Side-chain swaps in a minibinder against an HscB homolog

The target is the co-chaperone protein HscB homolog from Pseudomonadota.

Target sequence: MSIDLQQDFFALFGLPRRFRVDEAALEMAYHDLQGQVHPDRFAHLPDVEKRLSMQWATRVNEGFRTLRKPLPRAQYMLELAGVDAGLHTNTAMSSAFLMEQMEWREAVEEARAAGEGHELTQLHHRLRHHAREVFDELERTIDERHDFAAAAEIVRRLMFMEKIQHEIDDALEALET

Starting binder sequence: MSRAELLARKKKLQADLKGNIKNSASVIFLAQMLLDNEKAAGEPDKEKATWFGSRVARVAAKVEELKRQLAETKAALGE

In silico complex, binder last:
């Protein structure tokens, strides 16, 4: 087994470098690699070889976590392209998007305060549908247009939407207790 | 209102307050981002500033109202 620690995760799993990923192929590649690099197979080897096997196992797991979900996958692809997504700065978002985010937050808070589990579920479905449309736009932007500057802006939008989805999930969970 | 009802109300108000404080921080963050956009574009749009300002005020008022209701519920429980 010869895994290059410097290769990107797409190469590690034998997948084309595209935002659109064959999830079954990823899962199969992950399980195959996991079996080859599992630390138990190297437990009796000298310390150098044992440490190397642990690095490989860590890399395989990191790669799977990164590629299995669309948003981390997109962030990784921006990194590969050398594009800063601006996730930790107050990077400009359109005023229309910010107003939309405010409206979503108000609707969620109103439903949460009223204890309206049905309304929270409906808001969750609507937000998921909207996010799917934005993910479709991201796929075209990366895989068809190769416009990683535009992709970074779309990724920032999806990060804001993910925060709201988390808040809806928390609110629904609180109603169960 | 029974003690059991007051304890349930207290628990709901505590959860609501926690969620609204978190939401208030998010609303203020969005409002700050909008203000930064307007400054970068030149003179701030007064309608957008008023729109966001009213929403910041609303979430702040909600937090204060929940604090008041929680204090009343705690007083009814003898706390």
């Amino acid at each position: 087994m010869s895994i290059d620690l410097q290769q990107d995760f797409f190469a590690l799993f034998g997948l084309p470098r595209r935002f659109r990923v064959d999830e079954a192929a990823l899962e199969m590649a992950y399980h195959d690699l996991q079996g080859q690099v599992h630390p138990d197979r190297f437990a009796h080897l000298p310390d150098v070889e044992k440490r190397l096997s642990m690095q490989w196992a860590t890399r395989v797991n990191e790669g799977f976590r990164t590629l299995r979900k669309p948003l981390p996958r997109a962030q990784y692809m921006l990194e590969l392209a050398g594009v800063d997504a601006g996730l930790h700065t107050n990077t400009a978002m359109s005023s229309a998007f910010l107003m939309e985010q405010m409206e979503w937050r108000e609707a969620v808070e109103e439903a949460r305060a009223a204890g309206e589990g049905h309304e929270l579920t409906q808001l969750h479905h609507r937000l998921r549908h909207h996010a799917r449309e934005v993910f479709d736009e991201l796929e075209r932007t990366i895989d068809e247009r190769h416009d990683f500057a535009a992709a970074a802006e779309i990724v920032r939008r999806l990060m804001f939407m993910e925060k709201i989805q988390h808040e809806i999930d928390d609110a629904l969970e609180a109603l169960e207790t | 209102m029974s003690r059991a009802e007051l304890l349930a109300r207290k628990k709901k108000l505590q959860a609501d307050l926690k969620g609204n404080i978190k939401n208030s921080a998010s609303v203020i963050f969005l409002a700050q981002m909008l203000l930064d956009n307007e400054k970068a574009a030149g003179e701030p749009d007064k309608e957008k500033a008023t729109w966001f300002g009213s929403r910041v005020a609303r979430v702040a008022a909600k937090v204060e109202e929940l604090k008041r209701q929680l204090a009343e519920t705690k007083a009814a429980l003898g706390e």

Every structure and effect described here is a computed prediction, not a measurement.

1. Q: In binder helix 1, Ala15 has no steady target contact and Asp36 grazes target Asn90. What do p.Ala15Tyr and p.Asp36Tyr do?

A: The pair is predicted to be neutral, so the start remains the best design so far. Tyr15 rests against target Ala174 and Tyr36 against target Asn90, but these added contacts appear to count for little.

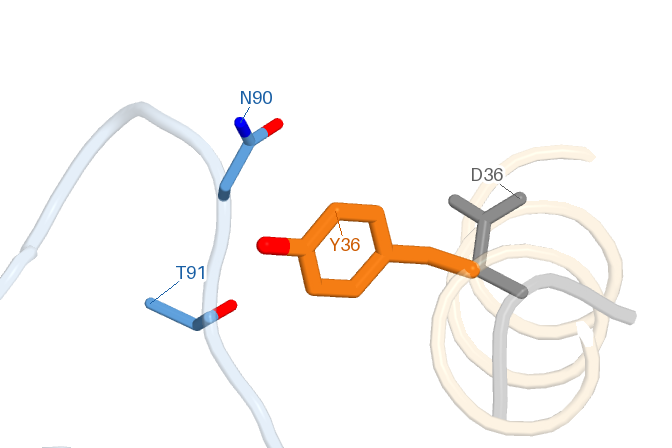
The p.Asp36Tyr swap beside target Asn90 and Thr91, with the old side chain gray, the new one orange and target residues blue. In every panel, a dashed line is a polar contact in that particular model; the description keeps to bonds found in a majority of the models.

2. Q: Also in helix 1, binder Asn20 brushes target Glu109, and Val27 lies against target Met102. How do p.Asn20Glu and p.Val27Tyr fare?

A: The modelled interaction is about the same, and neither swap is kept. Tyr27 spans target Met102 and Glu106, while Glu20 puts a negative charge near target Glu109. Extra packing and repulsion may cancel, or both may be minor.

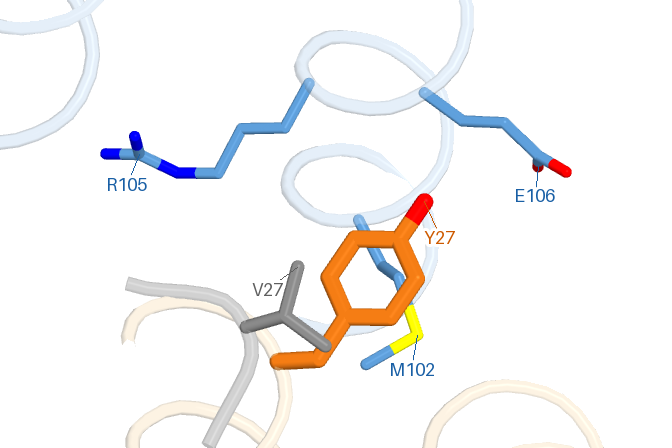
The p.Val27Tyr swap with target Met102, Arg105 and Glu106.

3. Q: Binder Ser26, in helix 1, contacts target Arg105. What if p.Ser26Tyr is combined with p.Asn20Lys, at the light contact with target Glu109?

A: Predicted binding hardly changes, and the start stays in place. Lys20 forms a salt bridge with target Glu109, and Tyr26 hydrogen-bonds to target Arg105. Lys20 also approaches the positive target Arg112, which may offset any gain.

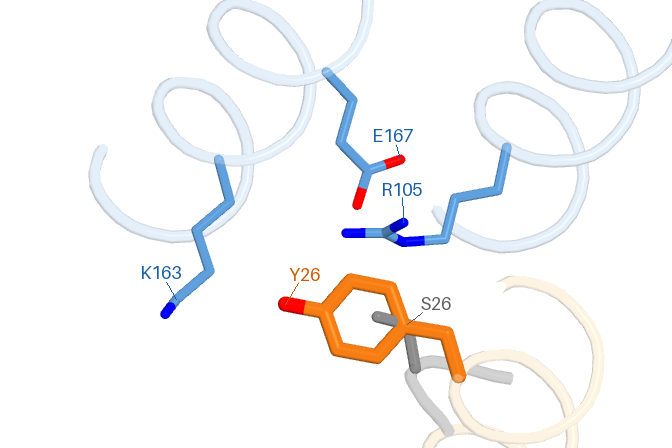
The p.Ser26Tyr swap with target Arg105, Lys163 and Glu167.

4. Q: Binder Met33, in helix 1, nestles against target Met93, Leu98 and Phe160. What follows from p.Met33Glu, with p.Ala15Tyr at a position lacking steady contact?

A: This design is predicted to bind far worse and is dropped. It cannot be placed reliably on the target, so its contacts are unknown. Tyr15 is tolerated in design 1, which casts suspicion on Glu33: burying a charge among hydrophobic side chains is costly.

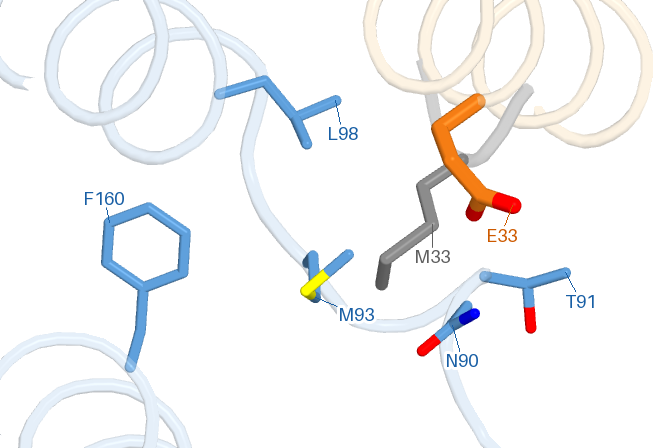
The p.Met33Glu swap with target Met93, Leu98 and Phe160.

5. Q: In helix 1, binder Ser26 meets target Arg105, and Asn37 hydrogen-bonds to the backbone of target Met93. What is the effect of p.Ser26His and p.Asn37Lys?

A: The swaps are predicted to be strongly deleterious and are discarded. No dependable bound arrangement emerges. Position 26 accepts tyrosine in design 3, so the likelier cause is that a long, charged lysine cannot reproduce the short amide's bond to the target loop.

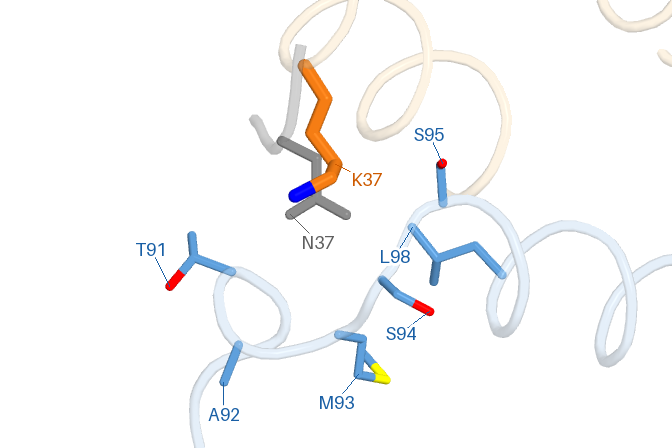
The p.Asn37Lys swap with target Ala92, Met93 and Ser95.

6. Q: Binder Met33 touches target Met93, Leu98 and Phe160, while Arg55, in helix 2, lies on target Met102 and forms a salt bridge with target Glu106. What do p.Met33Leu and p.Arg55Met do?

A: The modelled interaction gets weaker, so neither is retained. Leu33 keeps target Leu98 and Phe160 but misses Met93, and Met55 preserves the packing without the salt bridge. The shorter reach, the lost charge or both could be responsible.

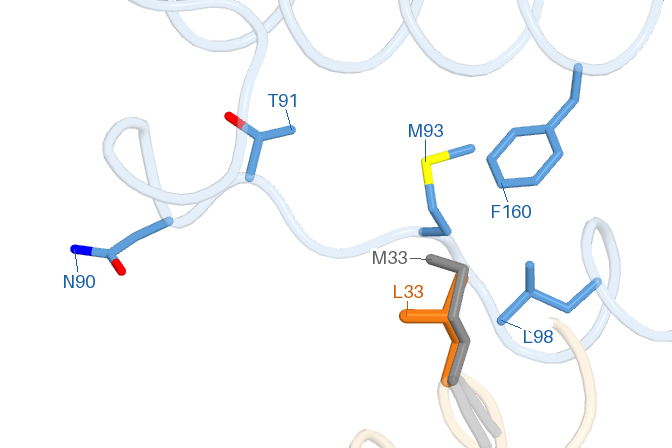
The p.Met33Leu swap with target Met93, Leu98 and Phe160.

7. Q: Binder Asp16, in helix 1, has no steady partner, whereas Phe52, in helix 2, covers target Leu98, Met99 and Met102. How do p.Asp16Tyr and p.Phe52Leu compare with the best design so far?

A: The design is predicted to bind worse and is set aside. Tyr16 reaches target Arg112 and Leu175, but Leu52 only skims target Met102, and binder Trp51 loses target Glu103. Leucine probably cannot cover the hydrophobic surface as the ring does.

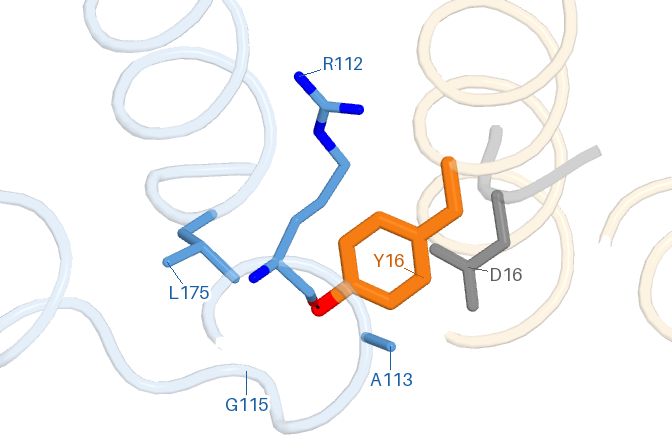
The p.Asp16Tyr swap with target Arg112, Ala113 and Leu175.

8. Q: Binder Leu30, in helix 1, sits against target Gln101, Met102 and Phe160, while Asp16 lacks a steady contact. What happens with p.Asp16Pro and p.Leu30His?

A: Predicted binding is much weaker, and the swaps go no further. There is no trustworthy complex to inspect. Proline may disrupt helix 1, and polar histidine may suit the largely hydrophobic site poorly, but this design cannot separate the two.

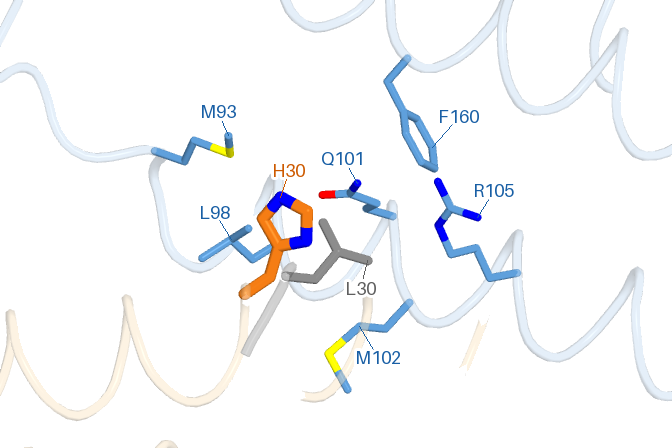
The p.Leu30His swap with target Gln101, Met102 and Phe160.

9. Q: In helix 2, binder Lys48 touches target Ser95, and Trp51 lies across target Met99, Met102 and Glu103. What comes of p.Lys48His and p.Trp51Val?

A: The modelled interaction gets far weaker, and both are left behind. The binder's placement is too uncertain to assign contacts. A small valine plausibly fails to replace the broad tryptophan ring, although His48 may contribute.

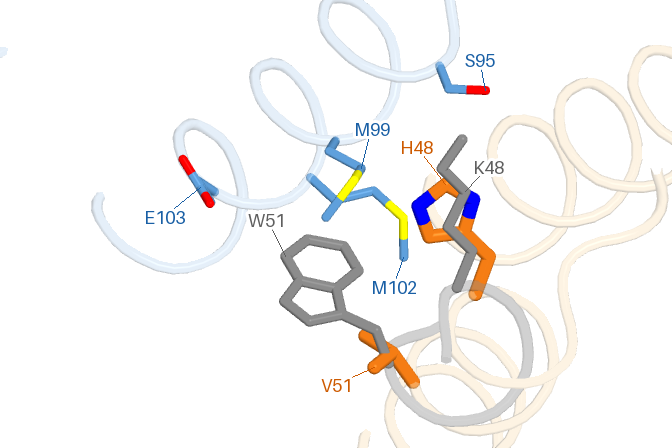
The p.Trp51Val and p.Lys48His swaps with target Ser95, Met99, Met102 and Glu103.

10. Q: In helix 1, binder Asn23 just reaches target Arg105, and Val27 contacts target Met102. What do p.Asn23Ser and p.Val27Leu bring?

A: Together they are predicted to be deleterious and are not adopted. Ser23 grazes target Glu109, and Leu27 still meets target Met102. These similar contacts do not explain the decline.

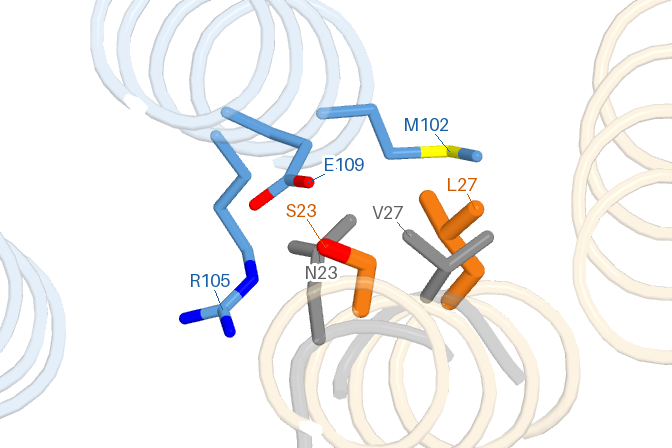
The p.Val27Leu and p.Asn23Ser swaps with target Met102, Arg105 and Glu109.

11. Q: Binder Phe29, in helix 1, leans on target Phe160. What if p.Phe29Asn accompanies p.Asp16Tyr, at a position with no steady partner?

A: The predicted effect is neutral, leaving the best design so far unchanged. Asn29 only brushes target Asn90 and Phe160, as Tyr16 does target Arg112 and Leu175. The aromatic contact at position 29 seems dispensable.

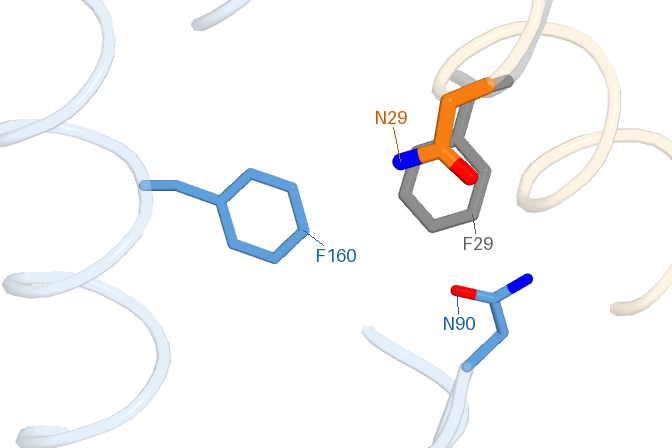
The p.Phe29Asn swap with target Asn90 and Phe160.

12. Q: In helix 1, binder Lys12 makes no lasting contact, and Leu34 rests on target Ser95. How do p.Lys12Met and p.Leu34Ile fare?

A: This design is predicted to bind worse and is not kept. Met12 finds no steady partner, while Ile34 touches target Ser95 and Leu98, so the contacts offer no clear reason. One possibility is that isoleucine, branched near the backbone, suits the helix less well.

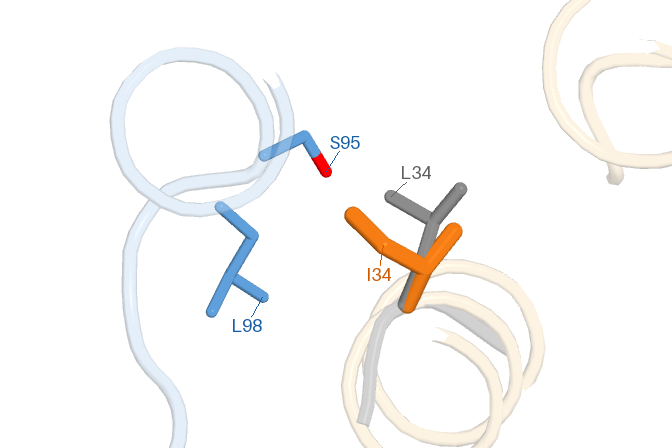
The p.Leu34Ile swap with target Ser95 and Leu98.

13. Q: Binder Asn20 lightly touches target Glu109, and Phe29 meets target Phe160. What is the effect of p.Asn20Tyr and p.Phe29His?

A: Modelled binding stays about level, and neither swap is carried forward. Tyr20 lies against target Glu109 and Ala113, while His29 has no steady contact. This again suggests that position 29 need not touch the target.

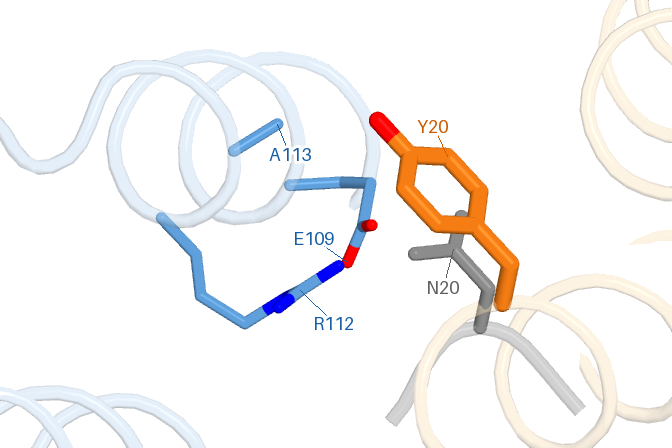
The p.Asn20Tyr swap with target Glu109, Arg112 and Ala113.

14. Q: Binder Met33 contacts target Met93, Leu98 and Phe160, and Lys62, in helix 2, skims target Ala113. What do p.Met33Asn and p.Lys62Tyr do?

A: The modelled interaction gets weaker, and the pair is dropped. Asn33 retains only target Leu98, and Tyr62 makes faint contact with target Glu109 and Ala113. Read with designs 4 and 6, this suggests that position 33 favors methionine's long, flexible, nonpolar chain.

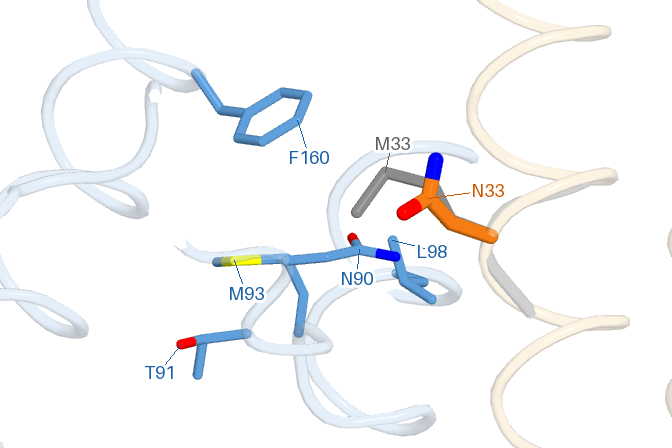
The p.Met33Asn swap with target Met93, Leu98 and Phe160.

15. Q: Binder Asp36 grazes target Asn90, and Lys48 lies against target Ser95. What happens when p.Asp36Asn and p.Lys48Glu alter their charges?

A: The swaps are predicted to be neutral, so the start is still the best design so far. Asn36 remains at the edge of target Asn90, and Glu48 hydrogen-bonds to target Ser95. Both partners are uncharged, which may explain the tolerance.

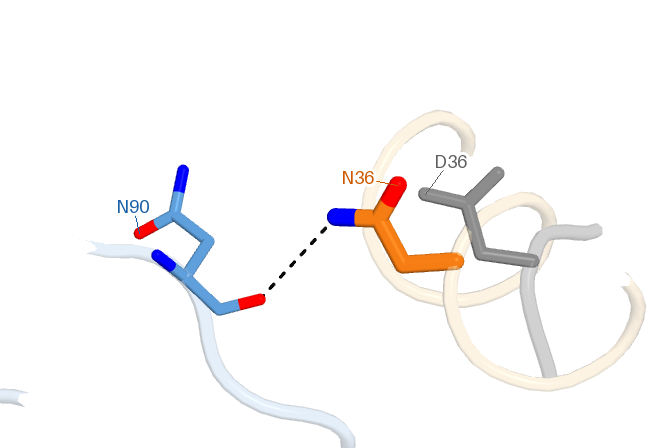
The p.Asp36Asn swap with target Asn90.

16. Q: Binder Phe29 touches target Phe160, and Leu34 touches target Ser95. What follows from p.Phe29Glu and p.Leu34Phe?

A: The design is predicted to bind better and becomes the best design so far, with both swaps carried forward. Glu29 has no steady contact, and Phe34 stays on target Ser95. Elsewhere, binder Lys48 gains a hydrogen bond to target Ser95, and binder Asn23 meets target Glu109. The broader ring at position 34 may seat the binder better, but neither swap is tested alone.

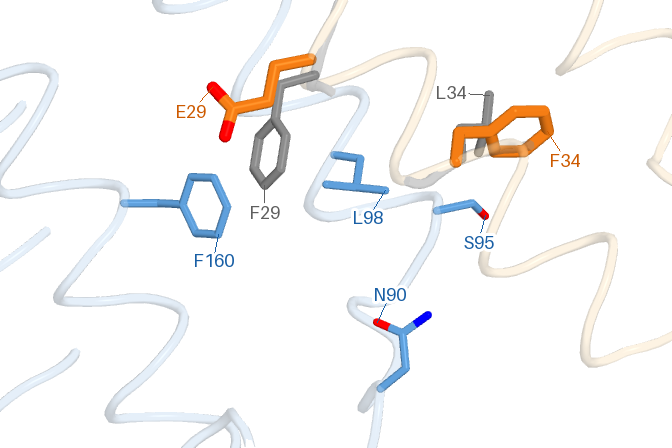
The p.Leu34Phe and p.Phe29Glu swaps with target Asn90, Ser95, Leu98 and Phe160.

17. Q: Binder Asn23 now rests on target Glu109, and Val27 on target Met102. How do p.Asn23Leu and p.Val27Leu fare?

A: They are predicted to be beneficial, and both are kept. Leu23 spans target Arg105, Glu106 and Glu109, and Leu27 covers target Met102 and Glu106, although binder Ser26 loses target Arg105. The leucines probably fit against the nonpolar stems of these charged side chains. Leu27 also appears in design 10, which is predicted to bind worse, so any benefit from it may depend on Leu23 or on the swaps from design 16.

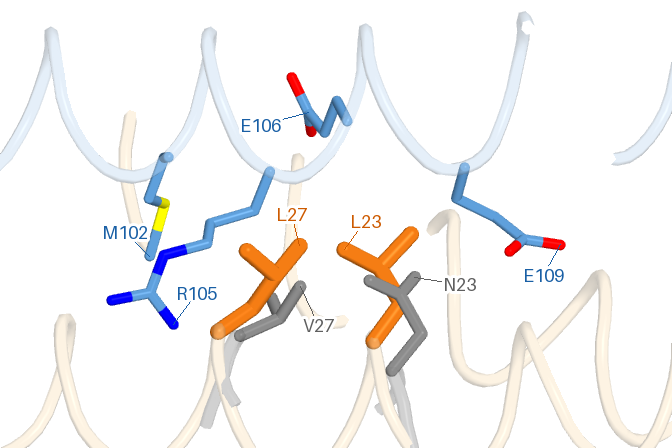
The p.Asn23Leu and p.Val27Leu swaps with target Met102, Arg105, Glu106 and Glu109.

Design 17 is the best overall. It carries p.Asn23Leu, p.Val27Leu, p.Phe29Glu and p.Leu34Phe, has a confidently modelled interface and is predicted to bind far better than the start.

Final binder sequence: MSRAELLARKKKLQADLKGNIKLSASLIELAQMFLDNEKAAGEPDKEKATWFGSRVARVAAKVEELKRQLAETKAALGE

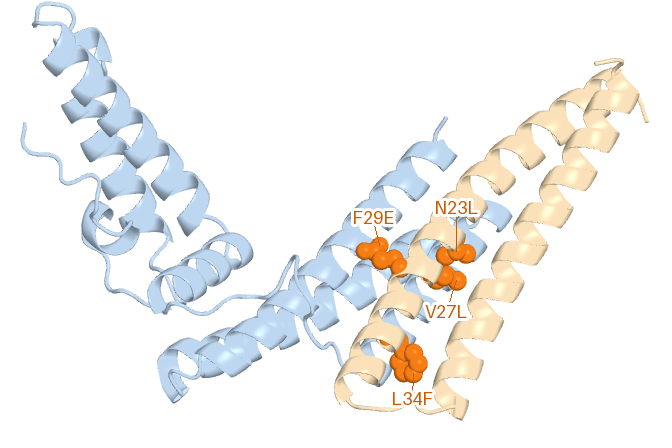
The whole final complex, with the target pale blue, the binder pale orange and side chains that differ from the start as orange spheres.

Against this target, the predictions favor large nonpolar side chains over target Leu98, Met99, Met102 and Phe160. Binder Leu30 and Met33 supply them from helix 1, and the aromatic Trp51 and Phe52 from helix 2. Around this core, binder Asn37 hydrogen-bonds to the backbone of target Met93, and binder Arg55 and Arg58 form salt bridges with target Glu106. The predictions also favor leucines together at binder positions 23 and 27, and Phe34 paired with Glu29.

Binder positions 20, 26, 29 and 36 appear tolerant, and extra peripheral contacts bring no evident predicted gain by themselves. The predictions disfavor designs with polar or smaller side chains in the core, lysine at 37, methionine at 55, isoleucine at 34 or proline within helix 1. Because every design changes two residues at once, these preferences for single positions remain inferences.